Q: The target is the PucR C-terminal helix-turn-helix domain-containing protein from Rhodococcus.

Target sequence: MPEFADVSVVVGELGSGVDGFRRSHMEARAVERIVRLRADQPHITCAHEDVALEVLLLADPDAAAGFTSRLLGPLADDDARTADLRSTLIRYLDMDHSLAKVAAAEHISKNTVTYRVHKALSLCEHPPGASTTNLRAALRVHEWLRDGTTSRPDA

Starting minibinder: MEIVFPKSKEEMDEALEEAKKKPKTRIILAMLDDGTAALVVIGEDEEFDDEVEEEFEKLLEKLQ

Structure prediction before any mutation:
């Protein structure tokens, strides 16, 4: 069925002149490399400006997986309950720690959001008051690798 | 594997449509702010390698 062919497009950022063109190509190549980590990824368009952080984090995929595993601990477990906790936590971090915005987006109560965030932070033993920069990075790496594969590289 | 330098939006659209005719085609797209673009079209069992990168550089030198 020709019209069901999978096509993926990876795009570098806009540049100027020959050097800009070379950089845009290198950026698109970097995106292509991390897209390949997500086996069975039909029909996507992925621009470097949207995944520049993932490109950097996944430059060494084995190191990225190790970083993620150490930071998330049991929060990385592969079950539906834990996946809900990760989803709620990453959305909480993305929405300025707003319980109301997360509750609305996920169609759950604010009490449920509070429970899931607290439980998720407990599972990864995140220190109270500590920066969430590394935690957010680990969650993005985990989400990238989980979405694309049922067979992970040996870890 | 094919490297395409479309000279217009119409040529870009044609290249994209042609690439969609084959299963699991991957497209690496580089763009300039003046609309200039290069597409590397990679088929299902093809991989980007040093020969392709070298050919891209040769074509890029001709644009100077």
């Amino acid at each position: 069925m020709p019209e069901f062919a999978d096509v993926s497009v990876v795009v570098g950022e806009l540049g100027s002149g020959v050097d800009g063109f070379r950089r845009s190509h290198m950026e698109a190549r970097a995106v292509e490399r991390i897209v390949r980590l997500r086996a069975d990824q039909p029909h996507i368009t992925c621009a470097h400006e949207d995944v520049a952080l993932e490109v950097l984090l996944l430059a060494d995929p084995d190191a990225a997986a190790g970083f993620t595993s150490r930071l998330l601990g049991p929060l990385a477990d592969d079950d539906a309950r834990t996946a809900d906790l990760r989803s709620t936590l990453i959305r909480y971090l993305d929405m300025d720690h707003s319980l109301a915005k997360v509750a609305a987006a996920e169609h759950i109560s604010k009490n449920t959001v509070t429970y899931r965030v607290h439980k998720a932070l407990s599972l990864c033993e995140h220190p109270p008051g500590a920066s969430t920069t590394n935690l957010r990075a680990a969650l993005r790496v985990h989400e990238w690798l989980r979405d694309g594969t049922t067979s992970r590289p040996d870890a | 594997m094919e490297i395409v330098f479309p000279k217009s939006k119409e040529e870009m659209d044609e290249a994209l449509e042609e690439a969609k005719k084959k299963p699991k085609t991957r497209i690496i797209l580089a763009m300039l702010d003046d609309g200039t673009a290069a597409l590397v079209v990679i088929g299902e069992d093809e991989e980007f390698d040093d020969e392709v990168e070298e050919e891209f550089e040769k074509l890029l030198e001709k644009l100077q």

A: Every structure and outcome here is a computed prediction, with no binding measured.

Q: Binder Lys22 grazes target Ala5 and Asp6, Lys24 makes a backbone hydrogen bond to Asp6, Ile28 rests against Val10, Ala28, Arg29 and Glu32, and Met31 against Leu14. True or false: Lys22Glu/Lys24Asn/Ile28Asn/Met31Asn outperforms the starting design, our reference.

A: False, they are predicted to tie, so the reference stays. Binder Asn24 loses the backbone bond and Asn28 loses target Arg29. Asn31 keeps target Leu14 and its backbone bonds to Gly15 and Ser24, which may explain why it is tolerated.

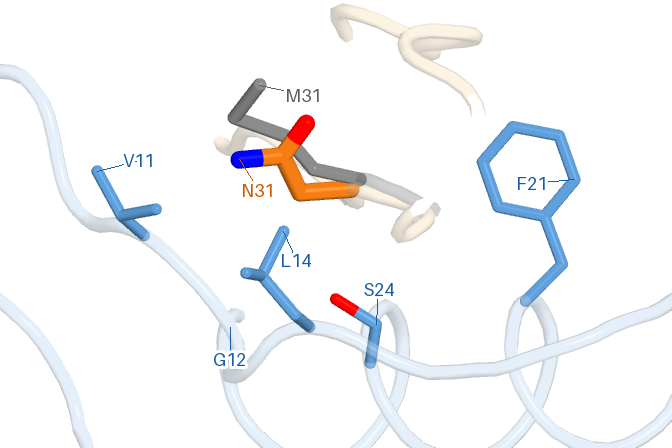
Met31Asn is shown near target Leu14 and Ser24, with the old side chain gray, the new orange and target residues blue. These views use one predicted model apiece and draw its polar contacts as dashes; only those that persist from model to model count as bonds in the text.

Q: Binder Leu29 pairs its backbone with target Val10 and Gly12 and touches Val11, while Ala30 nestles against Phe21, Ser24 and His25. True or false: Leu29Ile/Ala30Tyr strengthens binding.

A: False; predicted binding gets far weaker, and the binder cannot be placed reliably. Tyrosine may be too large for alanine's niche, though either change could be responsible.

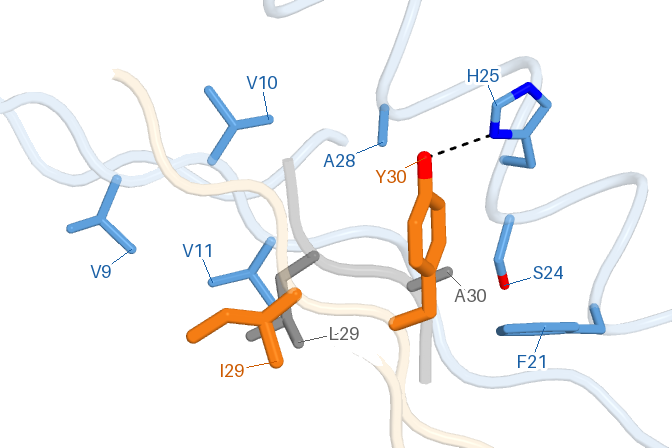
Leu29Ile/Ala30Tyr is shown near target Val11, Phe21 and His25.

Q: Ile27Tyr/Leu29Ile/Ala38Gln/Glu47Gln replaces residues touching target Val7 and Val9, Val11, Phe21, and Arg36, respectively. What is the consequence?

A: Decline, predicted to be large, with no dependable bound structure. Disturbed hydrophobic packing or removal of binder Glu47's salt bridge could contribute, but the effects cannot be separated.

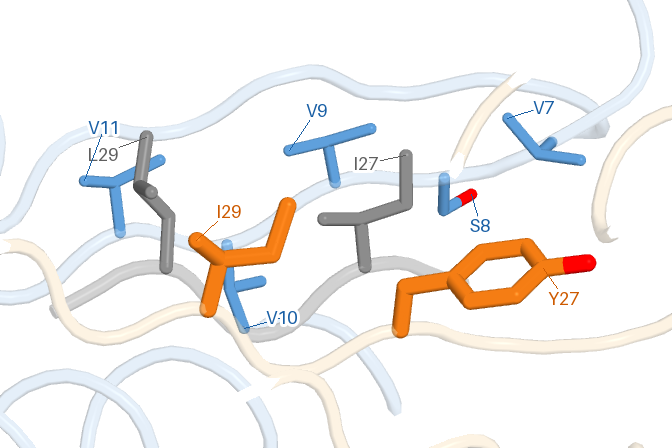
Ile27Tyr and Leu29Ile appear beside target Val7, Val9 and Val11.

Q: Binder Lys20 leans on target Val7, and Glu57 forms a salt bridge with target Arg22. What does Lys20Glu/Glu57Thr do?

A: It severely impairs predicted binding, leaving no trustworthy arrangement to inspect. Threonine cannot supply the salt bridge, a plausible cost, but the charge reversal at position 20 may also matter.

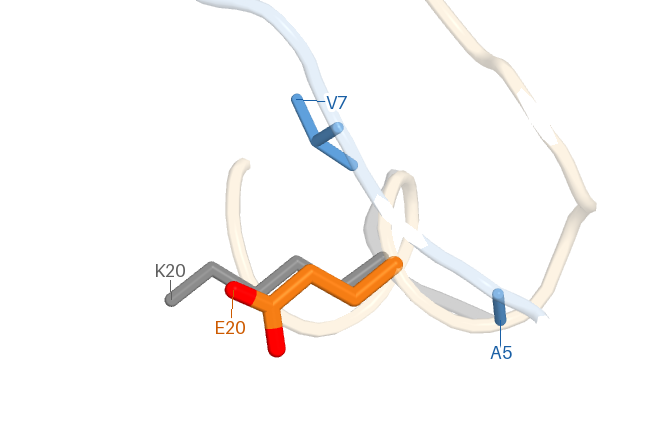
Lys20Glu is shown beside target Ala5 and Val7.

Q: Binder Lys24 bonds to target Asp6's backbone, Val40 skims target His25, and Glu44 and Val52 make no lasting contact. Is Lys24Gly/Val40Ile/Glu44Lys/Val52Ile a gain or a loss?

A: Seemingly a gain in predicted binding, and this mutant becomes the reference. The larger Ile40 settles against target His25, while the other three have no stable contact. Added packing or glycine's flexibility in the loop might help, but no change is isolated.

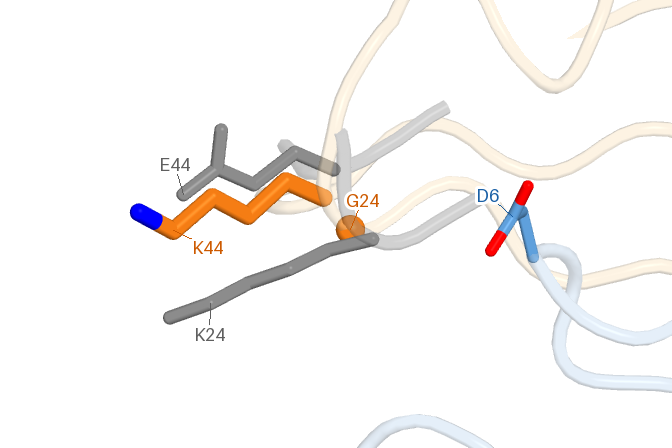
Lys24Gly and Glu44Lys are shown with target Asp6.

Q: Binder Ala19, in the first helix, brushes target Val7; Leu60, in the second, lies against target Val18 and Phe21. True or false: Ala19Leu/Leu60Met outperforms the reference.

A: False, it is predicted to underperform badly. Leu19 still only brushes target Val7, while Met60 keeps Phe21 and trades Val18 for Arg22. Leucine may fit that patch better, although Ala19Leu could share the blame.

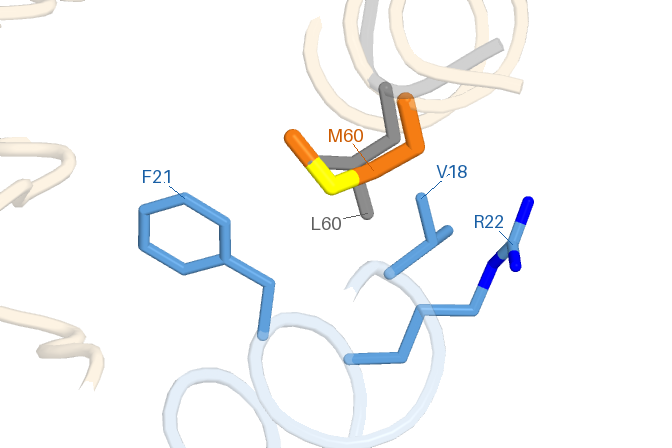
Leu60Met appears with target Val18, Phe21 and Arg22.

Q: Binder Lys20 now only grazes target Val7. True or false: Lys20Met strengthens binding.

A: False; predicted binding is essentially unchanged, and the reference stays. Met20 makes fuller contact with Val7, perhaps offset by binder Ile40 and Leu60 losing target His25 and Val18, respectively.

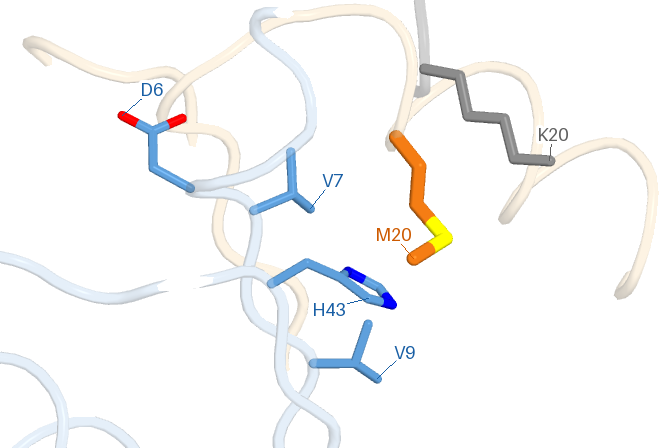
Lys20Met is shown near target Asp6, Val7 and Val9.

Q: Binder Leu32 covers target Gly15, Ser16 and Phe21, and Glu47 pairs with target Arg36. Describe the consequence of Leu32Ile/Glu47Met.

A: Decline, by prediction. Ile32 loses target Ser16, and neutral Met47 hardly reaches Arg36. Either the altered packing or the missing salt bridge could account for it.

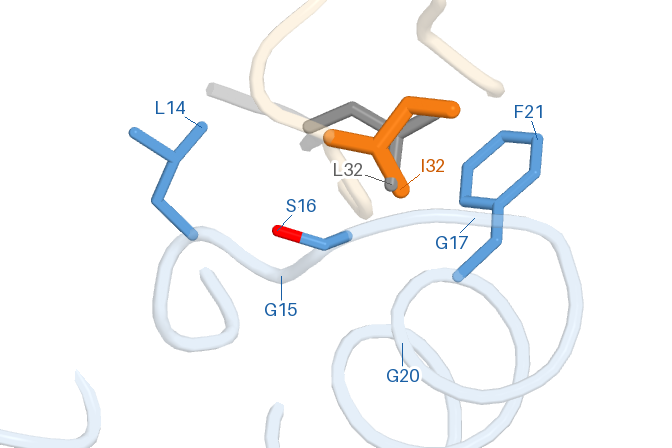
Leu32Ile appears beside target Gly15, Ser16 and Phe21.

Q: In the reference, binder Met31 touches target Val11, and its backbone bonds to Gly15 and Ser24. Explain what Met31Phe does.

A: It greatly impairs modelled binding. Phe31 keeps those contacts and adds target Leu14, so the contacts do not explain the loss. Since asparagine is tolerated in the first mutant, a bulky, rigid ring may be the difficulty.

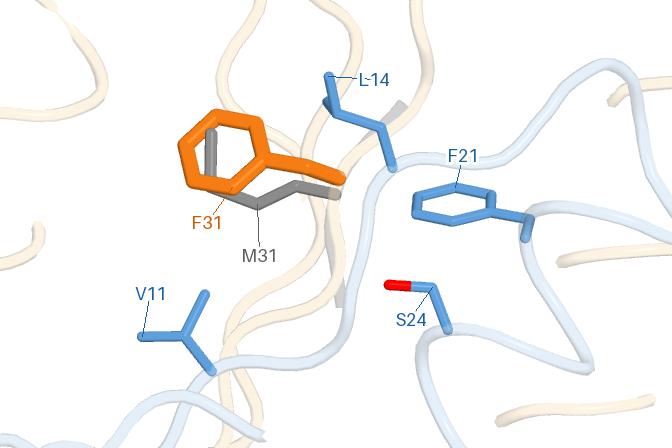
Met31Phe is shown with target Val11, Leu14 and Ser24.

Q: Binder Leu60 sits against target Val18 and Phe21. Is Leu60Phe a gain or a loss?

A: A predicted loss. Phe60 touches the same residues, leaving no obvious cause. Together with the Met60 mutant, this suggests that leucine's shape matters beyond its hydrophobicity.

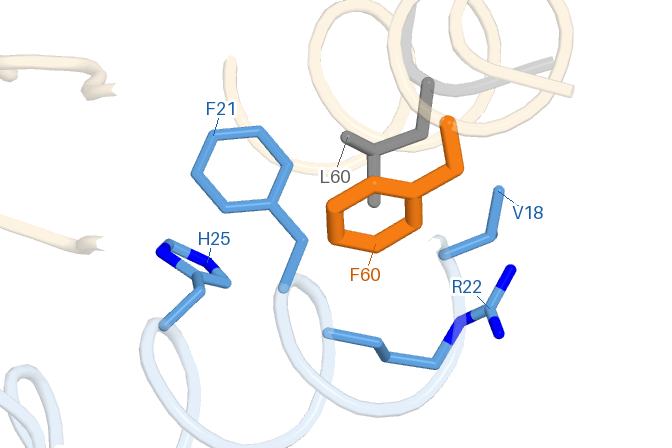
Leu60Phe appears near target Val18 and Phe21.

Q: Binder Ile42, on the third strand, has no lasting target contact. True or false: Ile42Lys outperforms the reference.

A: True, it is predicted to bind better and becomes the reference. Lys42 lies along target Glu32 and forms a salt bridge with it, which probably outweighs repulsion from nearby target Arg36. Binder Arg26 also gains hydrogen bonds to target Ser8 and Gln41 and is no longer close to Arg36.

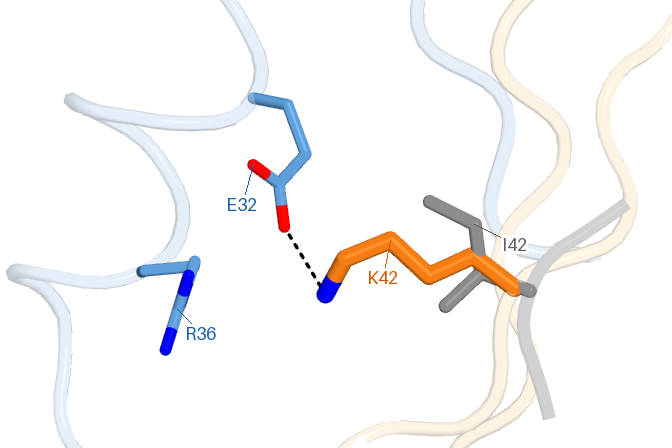
Ile42Lys is shown with target Glu32 and Arg36.

Q: Binder Leu29 contacts target Val9 and Val11, Met31 meets Leu14, Glu47 pairs with Arg36, and Phe56 rests on His25. True or false: Leu29Ile/Met31Ile/Glu47Tyr/Phe56Thr strengthens binding.

A: False; computed binding gets much weaker. Those partners remain, although Tyr47 replaces the salt bridge with a hydrogen bond and packing. The lost charge or the smaller side chain at 56 may hurt. Leu29Ile now appears in three large losses, but never alone.

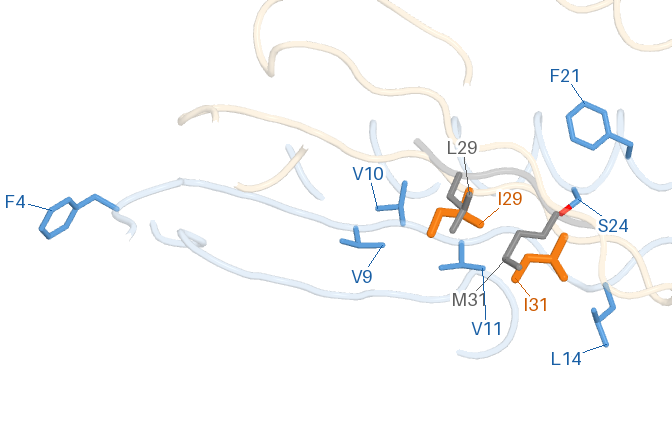
Leu29Ile and Met31Ile appear beside target Val9, Val11 and Leu14.

Q: Phe56Ser alone removes the binder ring resting on target His25. Its consequence?

A: Decline, in the prediction. Ser56 scarcely reaches His25, and binder Glu53 loses its hydrogen bond to that histidine. The ring probably supplies a packing surface that a small polar side chain cannot.

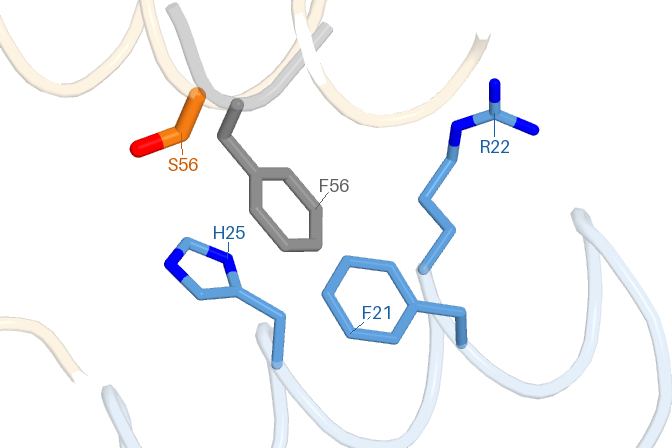
Phe56Ser is shown near target Phe21, Arg22 and His25.

Q: Binder Lys20 now lies against target Asp6 and Val7. Binder Arg26 contacts target Ser8, Val10 and Glu32, with hydrogen bonds to Ser8 and Gln41 and a salt bridge to Glu32. What does Lys20Met/Arg26Met do?

A: It enhances predicted binding and becomes the reference. Met20 only skims target Phe4 and Val7, Met26 keeps the packing without the polar bonds, and binder Gly24 and Thr25 gain backbone bonds to target Asp6. With binder Lys42 already paired to Glu32, arginine's charge may be dispensable. The earlier Lys20Met tie points toward Arg26Met, but comes from a different reference.

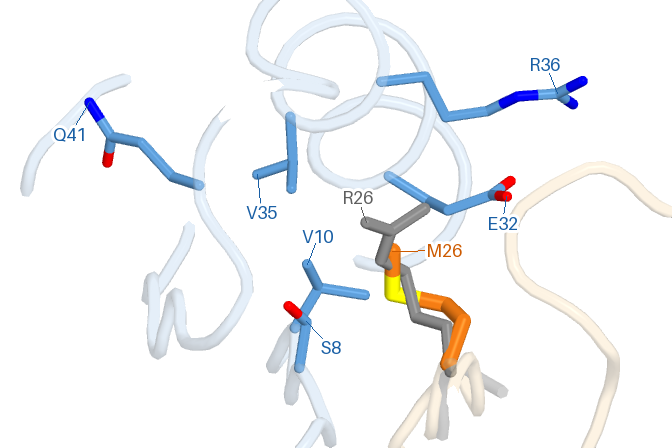
Arg26Met appears with target Ser8, Val10 and Glu32.

Q: Binder Glu53 hydrogen-bonds to target His25 and forms a salt bridge with Arg29, while Glu57 pairs with Arg22. Is Glu53Gln/Glu57Arg a gain or a loss?

A: A large predicted loss. Gln53 retains only a hydrogen bond to target Arg29, and Arg57 finds no stable partner. This positively charged target helix likely favors acidic neighbors.

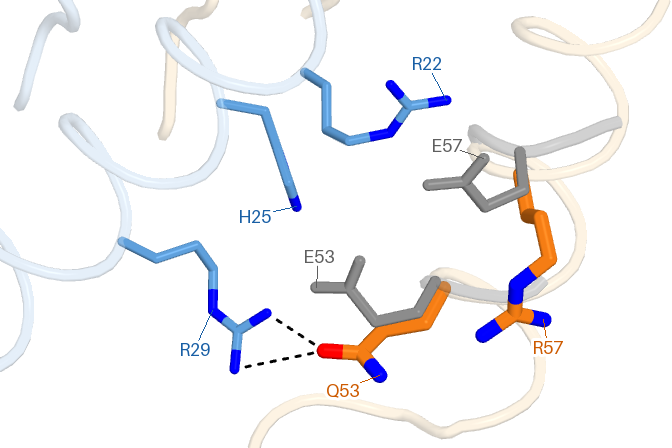
Glu53Gln/Glu57Arg is shown near target Arg22, His25 and Arg29.

Q: Binder Thr25 pairs its backbone with target Asp6 and Ser8 and touches Val7. True or false: Thr25Val outperforms the reference.

A: False, a tie is predicted, so threonine stays. Val25 loses the Val7 contact but keeps both backbone bonds, which probably matter more here.

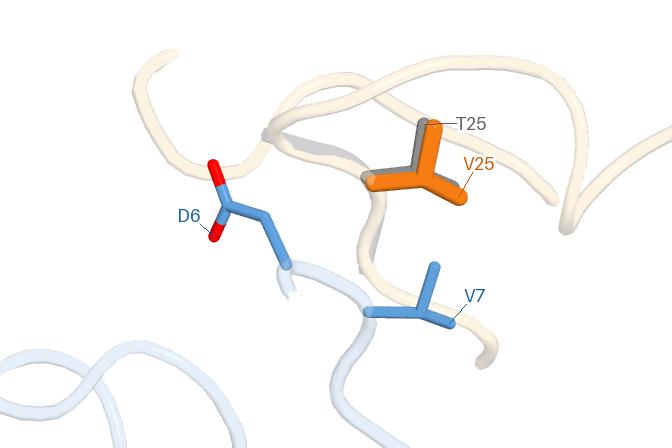
Thr25Val appears beside target Asp6 and Val7.

Q: Which design is best overall?

A: The one carrying Lys20Met/Lys24Gly/Arg26Met/Val40Ile/Ile42Lys/Glu44Lys/Val52Ile, predicted to bind far better than the start. In its confidently modelled interface, Lys44 also reaches the target, including a salt bridge to Asp6.

Its sequence: MEIVFPKSKEEMDEALEEAMKKPGTMIILAMLDDGTAALIVKGKDEEFDDEIEEEFEKLLEKLQ

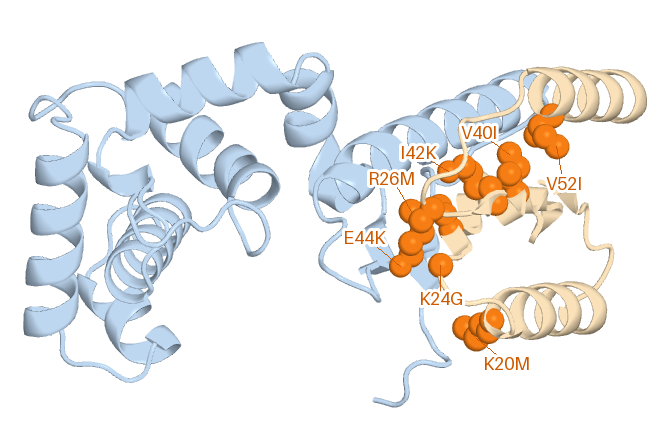
The whole complex shows the target in pale blue, the binder in pale orange and the changed side chains as orange spheres.

Q: What does this target want from a binder?

A: The predictions favor backbone pairing of binder residues 24 to 33 along target Asp6 to Gly15, with Met26, Ile27, Leu29, Met31 and Leu32 providing hydrophobic packing and a small Ala30 facing the target helix. On that helix, Val18, Phe21 and His25 suit binder leucine at 60 and an aromatic ring at 56. Around this core, they favor acidic binder residues at 47, 53 and 57, opposite target Arg36, Arg29 and Arg22, and lysine at 42, opposite Glu32.

They disfavor phenylalanine at binder position 31 or 60 and serine at 56. With less certainty, because the changes come in combinations, they also argue against bulky residues at 30 or 38, isoleucine at 29 and removal of the acidic partners of the target's arginines.